# Tuning an antibody against a molybdopterin synthase subunit

Target sequence: MAETITIKFFASLREQLDCQDLTLELTQEMKSVQDVKLAIVKRHPNWADALEQSKLLSAVNHNMVSSDHAIAPNDEIAFFPPVTGG

Starting antibody Fv: VH: EVQLVESGGGLVQPGGSLRLSCAASGFTSDNYVMHWVRQAPGKGLEWVASIIVEYGFISYADSVKGRFTISADTSKNTAYLQMNSLRAEDTAVYYCARQDLDDMGNGGLPYWGQGTLVTVSS VL: DIQMTQSPSSLSASVGDRVTITCRASQSIDDGLAWYQQKPGKAPKLLIYSATSLQSGVPSRFSGSRSGTDFTLTISSLQPEDFATYYCQQNLEGRLTFGQGTKVEIK

Predicted starting complex, target first:
């Protein structure tokens, strides 16, 4: 069956998106954290401003990583902004 | 009224281990990031490790990855740095510093402890 | 990792002088830069966050500015208590990098 990854949103990003988590089927095009962000934005275009911000932080399996970090099946990927005010 | 206090520094031989503690008091927020920053004698500041305490998300400097482990115990308001396989170049004053999670992208650490000295010498 | 190139490494100045210290980031860090003051035997003290914002309790003679990846700390009229070492710092993507430091000495 298809391999998946789990996406979780934390801090004020959770409120901005009104979403705590989602599961994605891992595709051949999803090689990095950046690819995952693009796939999420494609599925939810109204989230683009929040997910494409330059200060967005990410973690893979609890380790904070850069956007070019590689993705493997069953990875847990967290996104959270360092944004105040809201 | 808010305070960070480091402890656990001392003299240790190369290859040895130490565990540093950073006890926090007077803070009211559970959403914070704890950092360890070190300063070798006569040298500049060097970041070591960070933990987003509520979520357990962690980052390490390349110079310490695999040898040091950052952790936190929220019930004790304390962060830890377990230092293994210590080397002479790890000799430094180790500071803990804290920021609110919402300020993480602002680039500033407003709260610092007094530092604890770690000396690695044969 | 993002390198922060700080200059000068040291400078001599007199009370009342205008002092300028610069940091260049090796890539874009947006406005995610802080400036610290450190005196011997003391922990660093946050002066400026978000490149230009003055930390509470810091005198208004301190200011920060940004032009692309070039960041500047300015002390408009140096006071006796301002002789110290200054550091810039960034934390893009959850990794912190400090500049090498600038020691401001009395002339």
């Amino acid at each position: 069956m298809a391999e998946t990854i789990t996406i979780k949103f934390f801090a004020s990003l959770r409120e901005q998106l009104d979403c705590q988590d989602l599961t994605l089927e891992l595709t051949q095009e999803m090689k990095s954290v950046q690819d995952v962000k693009l796939a999420i934005v494609k599925r939810h275009p109204n989230w683009a401003d929040a997910l494409e911000q330059s200060k967005l932080l990410s973690a893979v399996n609890h380790n904070m990583v850069s956007s070019d970090h590689a993705i493997a099946p069953n990875d847990e990927i967290a996104f959270f902004p360092p944004v105040t005010g809201g | 009224e808010v305070q960070l206090v480091e402890s656990g520094g001392g003299l240790v031989q190369p290859g040895g281990s130490l565990r540093l503690s950073c006890a926090a008091s007077g803070f009211t927020s559970d959403n914070y990031v704890m950092h360890w920053v070190r300063q070798a004698p006569g040298k500049g500041l060097e970041w070591v490790a960070s933990i987003i305490v509520e979520y357990g998300f962690i980052s390490y400097a390349d110079s310490v990855k695999g040898r040091f482990t950052i952790s936190a115990d929220t019930s004790k308001n304390t962060a830890y740095l377990q230092m293994n396989s210590l080397r002479a170049e790890d000799t430094a004053v180790y500071y803990c510093a804290r920021q609110d999670l919402d300020d993480m992208g602002n680039g500033g650490l407003p709260y610092w402890g007094q530092g604890t000295l770690v000396t690695v010498s044969s | 990792d993002i390198q922060m190139t700080q200059s000068p490494s040291s400078l001599s100045a007199s009370v009342g002088d205008r002092v300028t210290i610069t940091c260049r980031a090796s890539q874009s860090i947006d406005d995610g830069l802080a400036w610290y003051q450190q005196k011997p035997g003391k922990a660093p003290k946050l002066l400026i966050y978000s490149a230009t914002s003055l930390q509470s309790g810091v005198p208004s003679r301190f200011s920060g500015s940004r032009s692309g990846t070039d960041f500047t700390l300015t002390i408009s009229s140096l006071q006796p208590e301002d002789f110290a070492t200054y550091y810039c710092q960034q934390n893009l993507e959850g990794r912190l990098t400090f500049g090498q430091g600038t020691k401001v000495e009395i002339k």

The target is the sulfur carrier subunit of molybdopterin synthase from Thalassotalea. The site combines strand residues Leu57, Ala59, Ala78 and Phe80 with loops around Phe10, Lys55, Met64 and Pro82. At the start, the antibody's heavy chain (HC) lays CDR-H2 over Phe10, Met64 and Phe80, while CDR-H3 and the light chain (LC) both reach Lys55.

Residues marked HC or LC belong to the antibody, and unmarked ones to the target; numbering runs sequentially along each chain. All structures are model-generated, and every binding effect is predicted from them rather than measured.

## Met64 and the rim

Trial 1 is HC S59T. As long as it is included, the binder is predicted to underperform the running best, here the starting design. HC Ser59 rests against Met64, whereas the threonine variant cannot be placed reliably. The extra methyl group may crowd a snug spot.

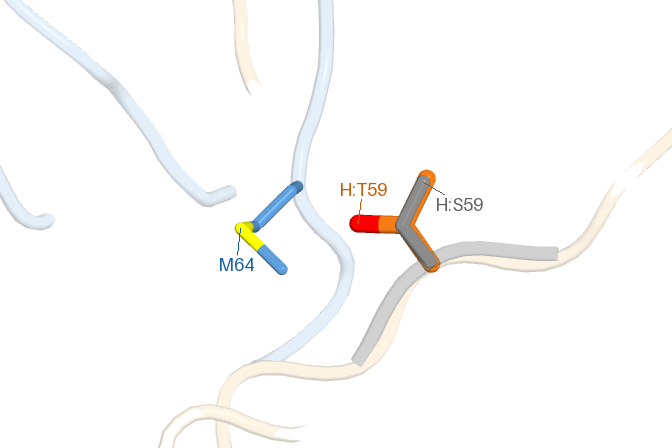
HC S59T beside Met64, laid onto the earlier pose, with the old side chain gray, the new one orange and target residues blue. Each close-up shows one of several predicted models, with close polar atoms joined by dashes; the text counts only contacts that most of the models share.

Trial 2 is HC D103R, after which predicted binding is essentially unchanged. HC Asp103 only grazes Thr84, and arginine finds no lasting partner. Reversing the charge probably matters little so far out on the rim.

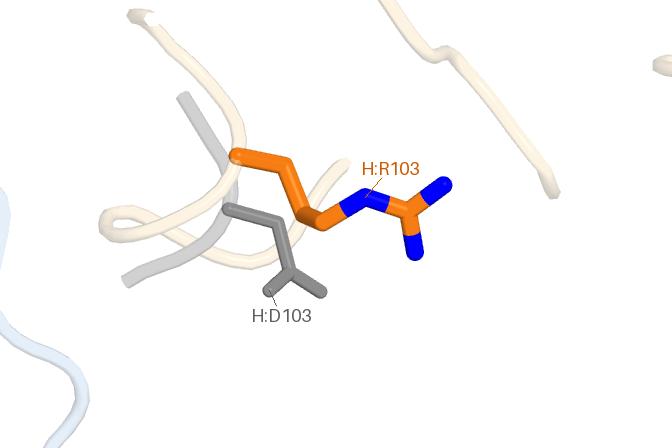
HC D103R, with the old binder laid onto the new pose and no target residue close enough to draw.

Trial 3 is LC L92N. With the running best as the baseline, it leaves computed affinity about level. LC Leu92 brushes Ser54, while asparagine makes no consistent contact. LC Asp30 also lets go of Ser54 and Lys55, which suggests these peripheral contacts contribute little.

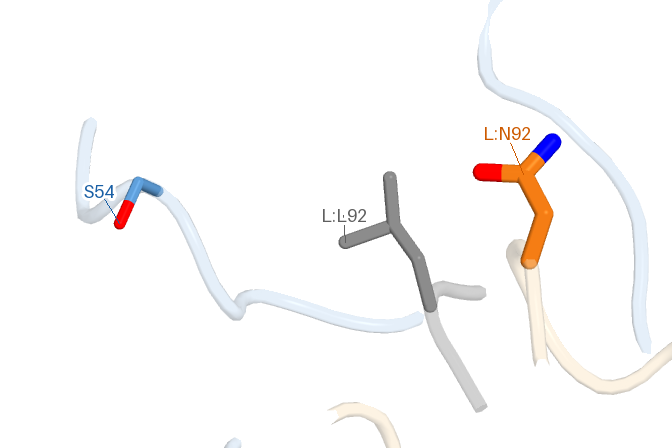
LC L92N near Ser54.

Trial 4 is HC S50H/M104K. Should the pair be adopted, the target is expected to be held more weakly. Histidine presses against Met64, which HC Ser50 scarcely reached, but lysine gives up HC Met104's hold on Leu57 and Met64. The pose moves, and HC Ile52 loses Met64 too. A charge may suit that greasy patch poorly, though either mutation could be responsible.

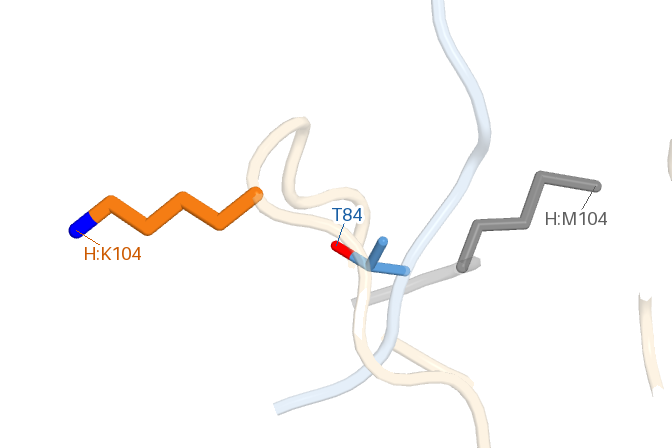
HC M104K with Thr84, the old binder laid onto the new pose.

## Around Phe80

Trial 5 is HC L101W. With it included, the binder is predicted to outbind the running best. HC Leu101 in CDR-H3 just skims Ala11, while tryptophan lies against both Ala11 and Phe80. Its broad ring probably covers nonpolar surface that leucine left open. HC L101W joins the running best.

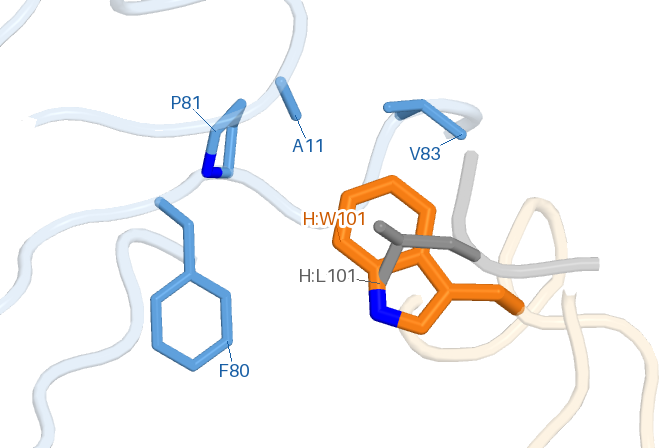
HC L101W among Ala11, Phe80, Pro81 and Val83.

Trial 6 combines HC I52N with LC G94N, and modelled binding afterward is sharply reduced. HC Ile52 normally sits against Met64 and Phe80, with LC Gly94 at the edge of Leu57 and Met64. The variant has no dependable pose. Polar amides plausibly fit badly against this hydrophobic surface, but the two effects cannot be separated.

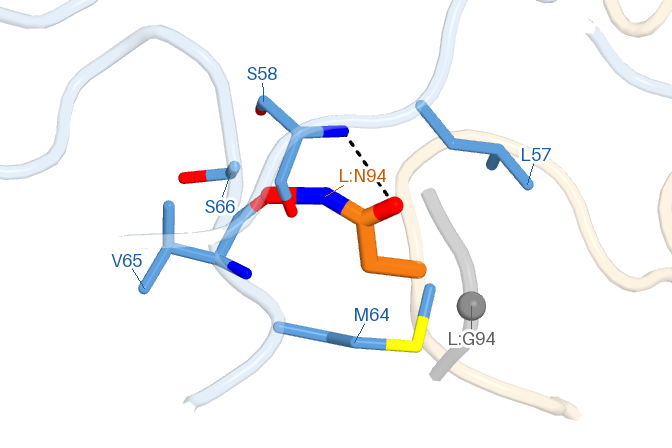
LC G94N near Leu57, Ser58, Met64, Val65 and Ser66.

Trial 7 is HC F57N, which lowers predicted affinity far below the baseline. HC Phe57 nestles among Phe10, Ala59, His62, Met64, Ala78 and Phe80. With asparagine, no convincing complex emerges. A small polar group likely cannot replace a ring in this mostly nonpolar pocket.

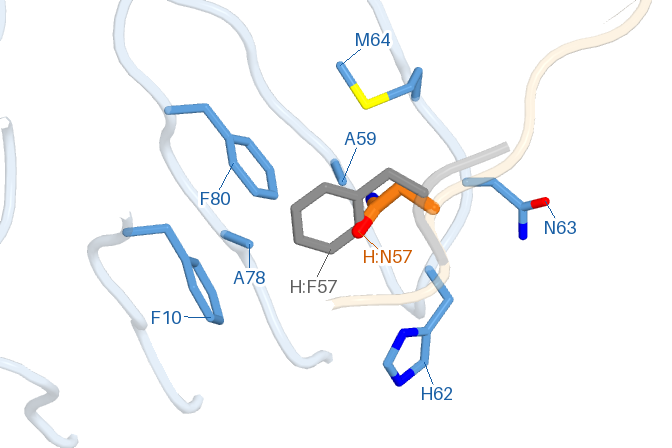
HC F57N amid Phe10, Ala59, His62, Asn63, Met64, Ala78 and Phe80.

Trial 8 is HC I58V. Should it be adopted, the target is expected to be held about as tightly. Both residues form backbone-to-backbone hydrogen bonds with His62 and Met64, which probably explains why trimming the side chain is tolerated. Valine adds contact with Asn63, and CDR-H3 shifts its contacts around Pro82 to Thr84, but the running best keeps isoleucine.

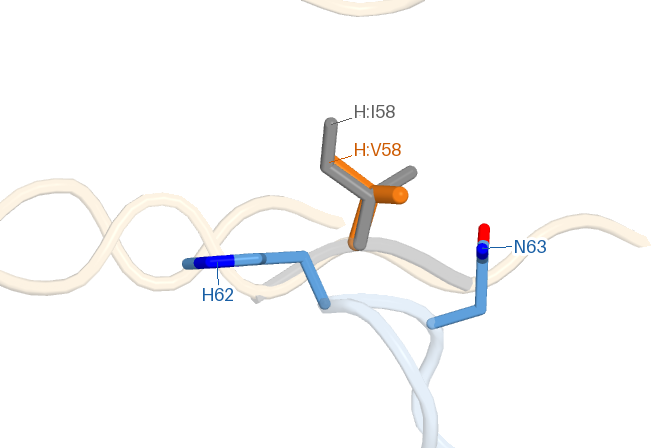
HC I58V beside His62 and Asn63.

Trial 9 is HC F57Y/G105P. As long as both are present, the binder is predicted to fall far short of the running best. Previously HC Phe57 filled its pocket and the backbone of HC Gly105 hydrogen-bonded to Lys55; now the pose is uncertain. Tyrosine's hydroxyl may not fit, proline may distort CDR-H3, or both.

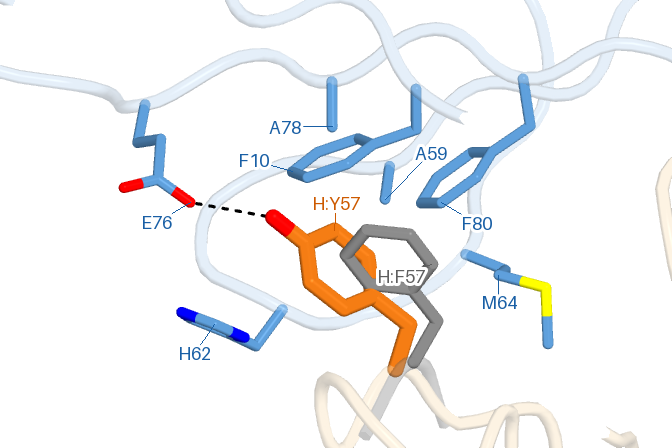
HC F57Y with Phe10, Ala59, His62, Met64, Glu76, Ala78 and Phe80.

Trial 10 is HC F57L, and computed binding after it is greatly reduced. Leucine keeps His62, Met64 and Phe80 but loses Phe10, Ala59 and Ala78. Being hydrophobic is apparently not enough here: the pocket seems to need the ring's reach and flat shape.

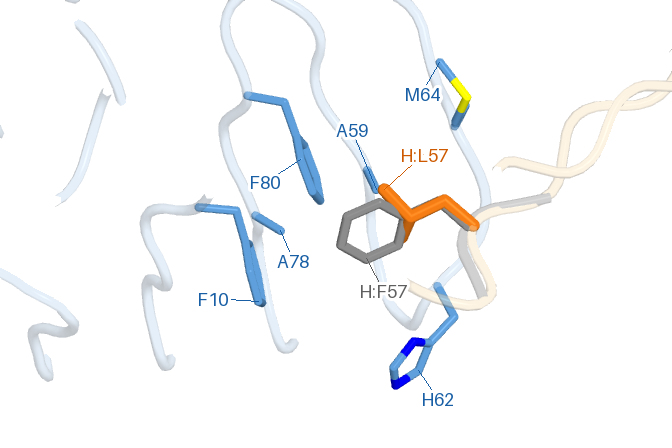
HC F57L facing Phe10, Ala59, His62, Met64, Ala78 and Phe80.

## The Lys55 side and the Phe10 side

Trial 11 pairs HC G105Y with LC S50R. Against the running best, it lowers predicted affinity. Tyrosine leans on Lys55 in place of glycine's backbone hydrogen bond. Arginine hydrogen-bonds to the backbone of Gly85, which LC Ser50 hardly met. Meanwhile the Lys55 salt bridge passes from LC Asp31 to LC Asp30, and HC Trp101 loses Ala11. The added bulk may displace better contacts than it makes.

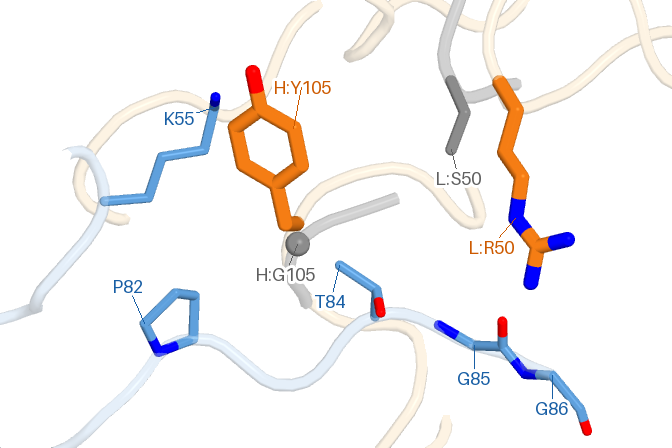
HC G105Y and LC S50R with Lys55, Pro82, Thr84, Gly85 and Gly86.

Trial 12 is HC Y55I/F57D. Should it be adopted, the target is expected to be held far more weakly. The original rings both meet Phe10, and without them no trustworthy pose is found. Burying aspartate's charge in the HC Phe57 pocket could explain this alone, so isoleucine cannot be judged.

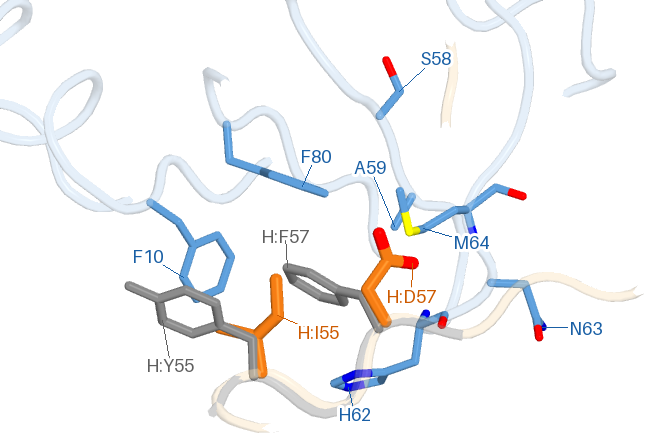
HC Y55I/F57D, laid onto the earlier pose, with Phe10, Ser58, Ala59, His62, Asn63, Met64 and Phe80.

Trial 13 is LC G94S. With it included, the binder is predicted to trail the running best. Serine makes fuller contact with Met64 than glycine does, but LC Glu93 loses its hydrogen bond to the Ser67 backbone, and HC Asp102 leaves Val83. Even a small side chain may push this CDR-L3 segment out of place.

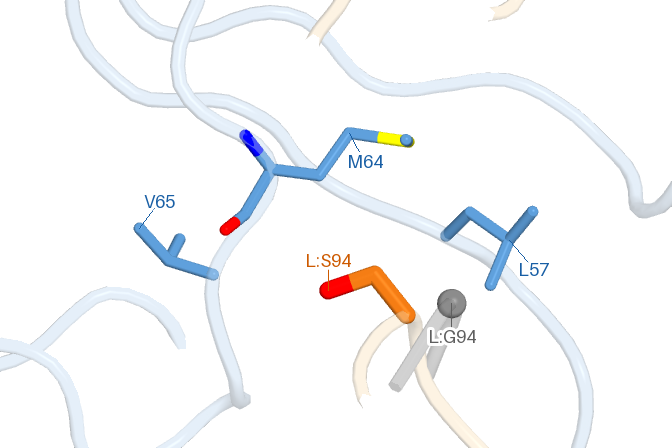
LC G94S near Leu57, Met64 and Val65.

Trial 14 is HC G105E/N106A, after which modelled binding is reduced. Glutamate trades the backbone hydrogen bond for a salt bridge with Lys55 and also touches Pro82. Alanine drops HC Asn106's faint contact with Thr84 and Gly85, and HC Ser59 loses Met64. An exposed salt bridge may not repay those losses, though neither mutation is tested alone.

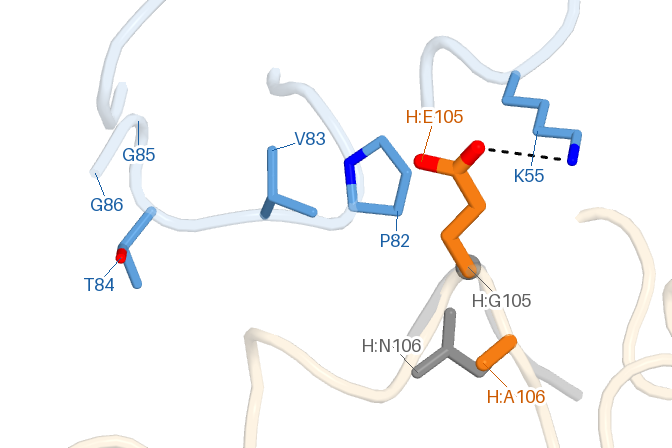
HC G105E/N106A with Lys55 and the stretch from Pro82 to Gly86.

Trial 15 is HC Y55L/I58V. With the running best as the baseline, it raises predicted affinity by a wide margin. In the running best, HC Tyr55 meets only Phe10, whereas leucine reaches Phe80 as well. Valine preserves the backbone bonds to His62 and Met64. Elsewhere, HC Asn31 gains Thr84 and HC Trp101 gains Pro82 and Thr84.

Since HC I58V alone was neutral, leucine is the likely driver, perhaps because its compact, branched shape fits between the target's two rings. Both mutations are carried forward.

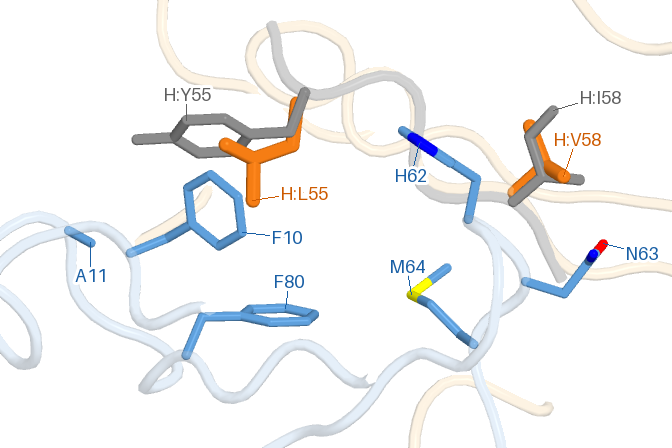
HC Y55L/I58V with Phe10, Ala11, His62, Asn63, Met64 and Phe80.

Trial 16 is HC F57I/N106F. Should it be adopted, the target is expected to be held more weakly. Isoleucine touches Ala59, His62, Met64 and Phe80 but misses Phe10 and Ala78. The new phenylalanine reaches Lys55, where HC Asn106 had no regular partner, and LC Asp31 loses its salt bridge. An underfilled pocket would agree with trial 10, but the second mutation may contribute.

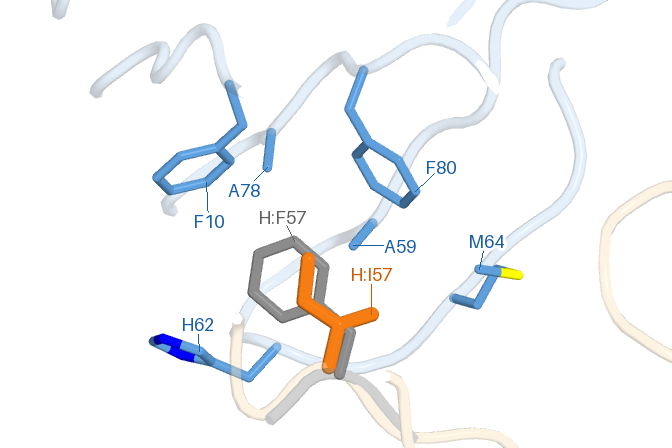
HC F57I among Phe10, Ala59, His62, Met64, Ala78 and Phe80.

## The assembled interface

The overall best design carries HC Y55L/I58V/L101W. It is predicted to bind far better than the starting antibody, and its interface is modelled with confidence.

Final sequence: VH: EVQLVESGGGLVQPGGSLRLSCAASGFTSDNYVMHWVRQAPGKGLEWVASIIVELGFVSYADSVKGRFTISADTSKNTAYLQMNSLRAEDTAVYYCARQDWDDMGNGGLPYWGQGTLVTVSS VL: DIQMTQSPSSLSASVGDRVTITCRASQSIDDGLAWYQQKPGKAPKLLIYSATSLQSGVPSRFSGSRSGTDFTLTISSLQPEDFATYYCQQNLEGRLTFGQGTKVEIK

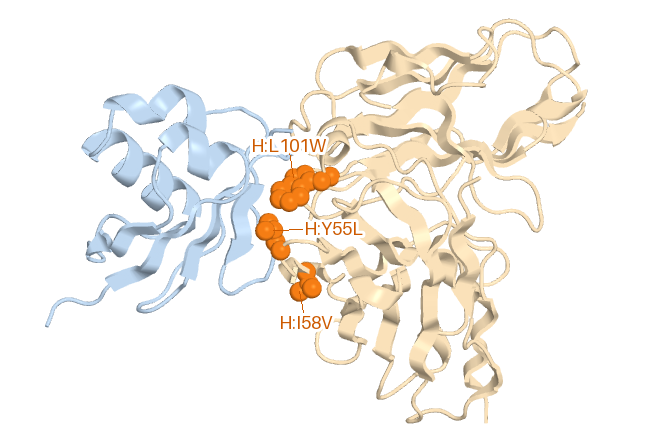
The final complex, with the target pale blue, the binder pale orange and side chains that differ from the start as orange spheres.

## What this target wants

The predictions favor closely fitted nonpolar side chains around Phe10, Met64 and Phe80. In CDR-H2, that means phenylalanine at HC 57, leucine at HC 55 and the original isoleucine at HC 52. HC 58 works through its backbone and accepts isoleucine or valine.

In CDR-H3, they favor tryptophan at HC 101, which in the final model covers Ala11 and Pro82 to Thr84 and hydrogen-bonds to the Pro81 backbone. HC Met104 against Leu57 and Pro82 looks worth keeping, as do the links from HC Gly105 and LC Asp31 to Lys55, although that evidence comes from paired mutations.

They disfavor smaller or polar replacements for HC Phe57, and added bulk at HC Ser59, LC Gly94 and probably HC Gly105. The rim positions HC 103 and LC 92 tolerate the changes tried, with no predicted gain.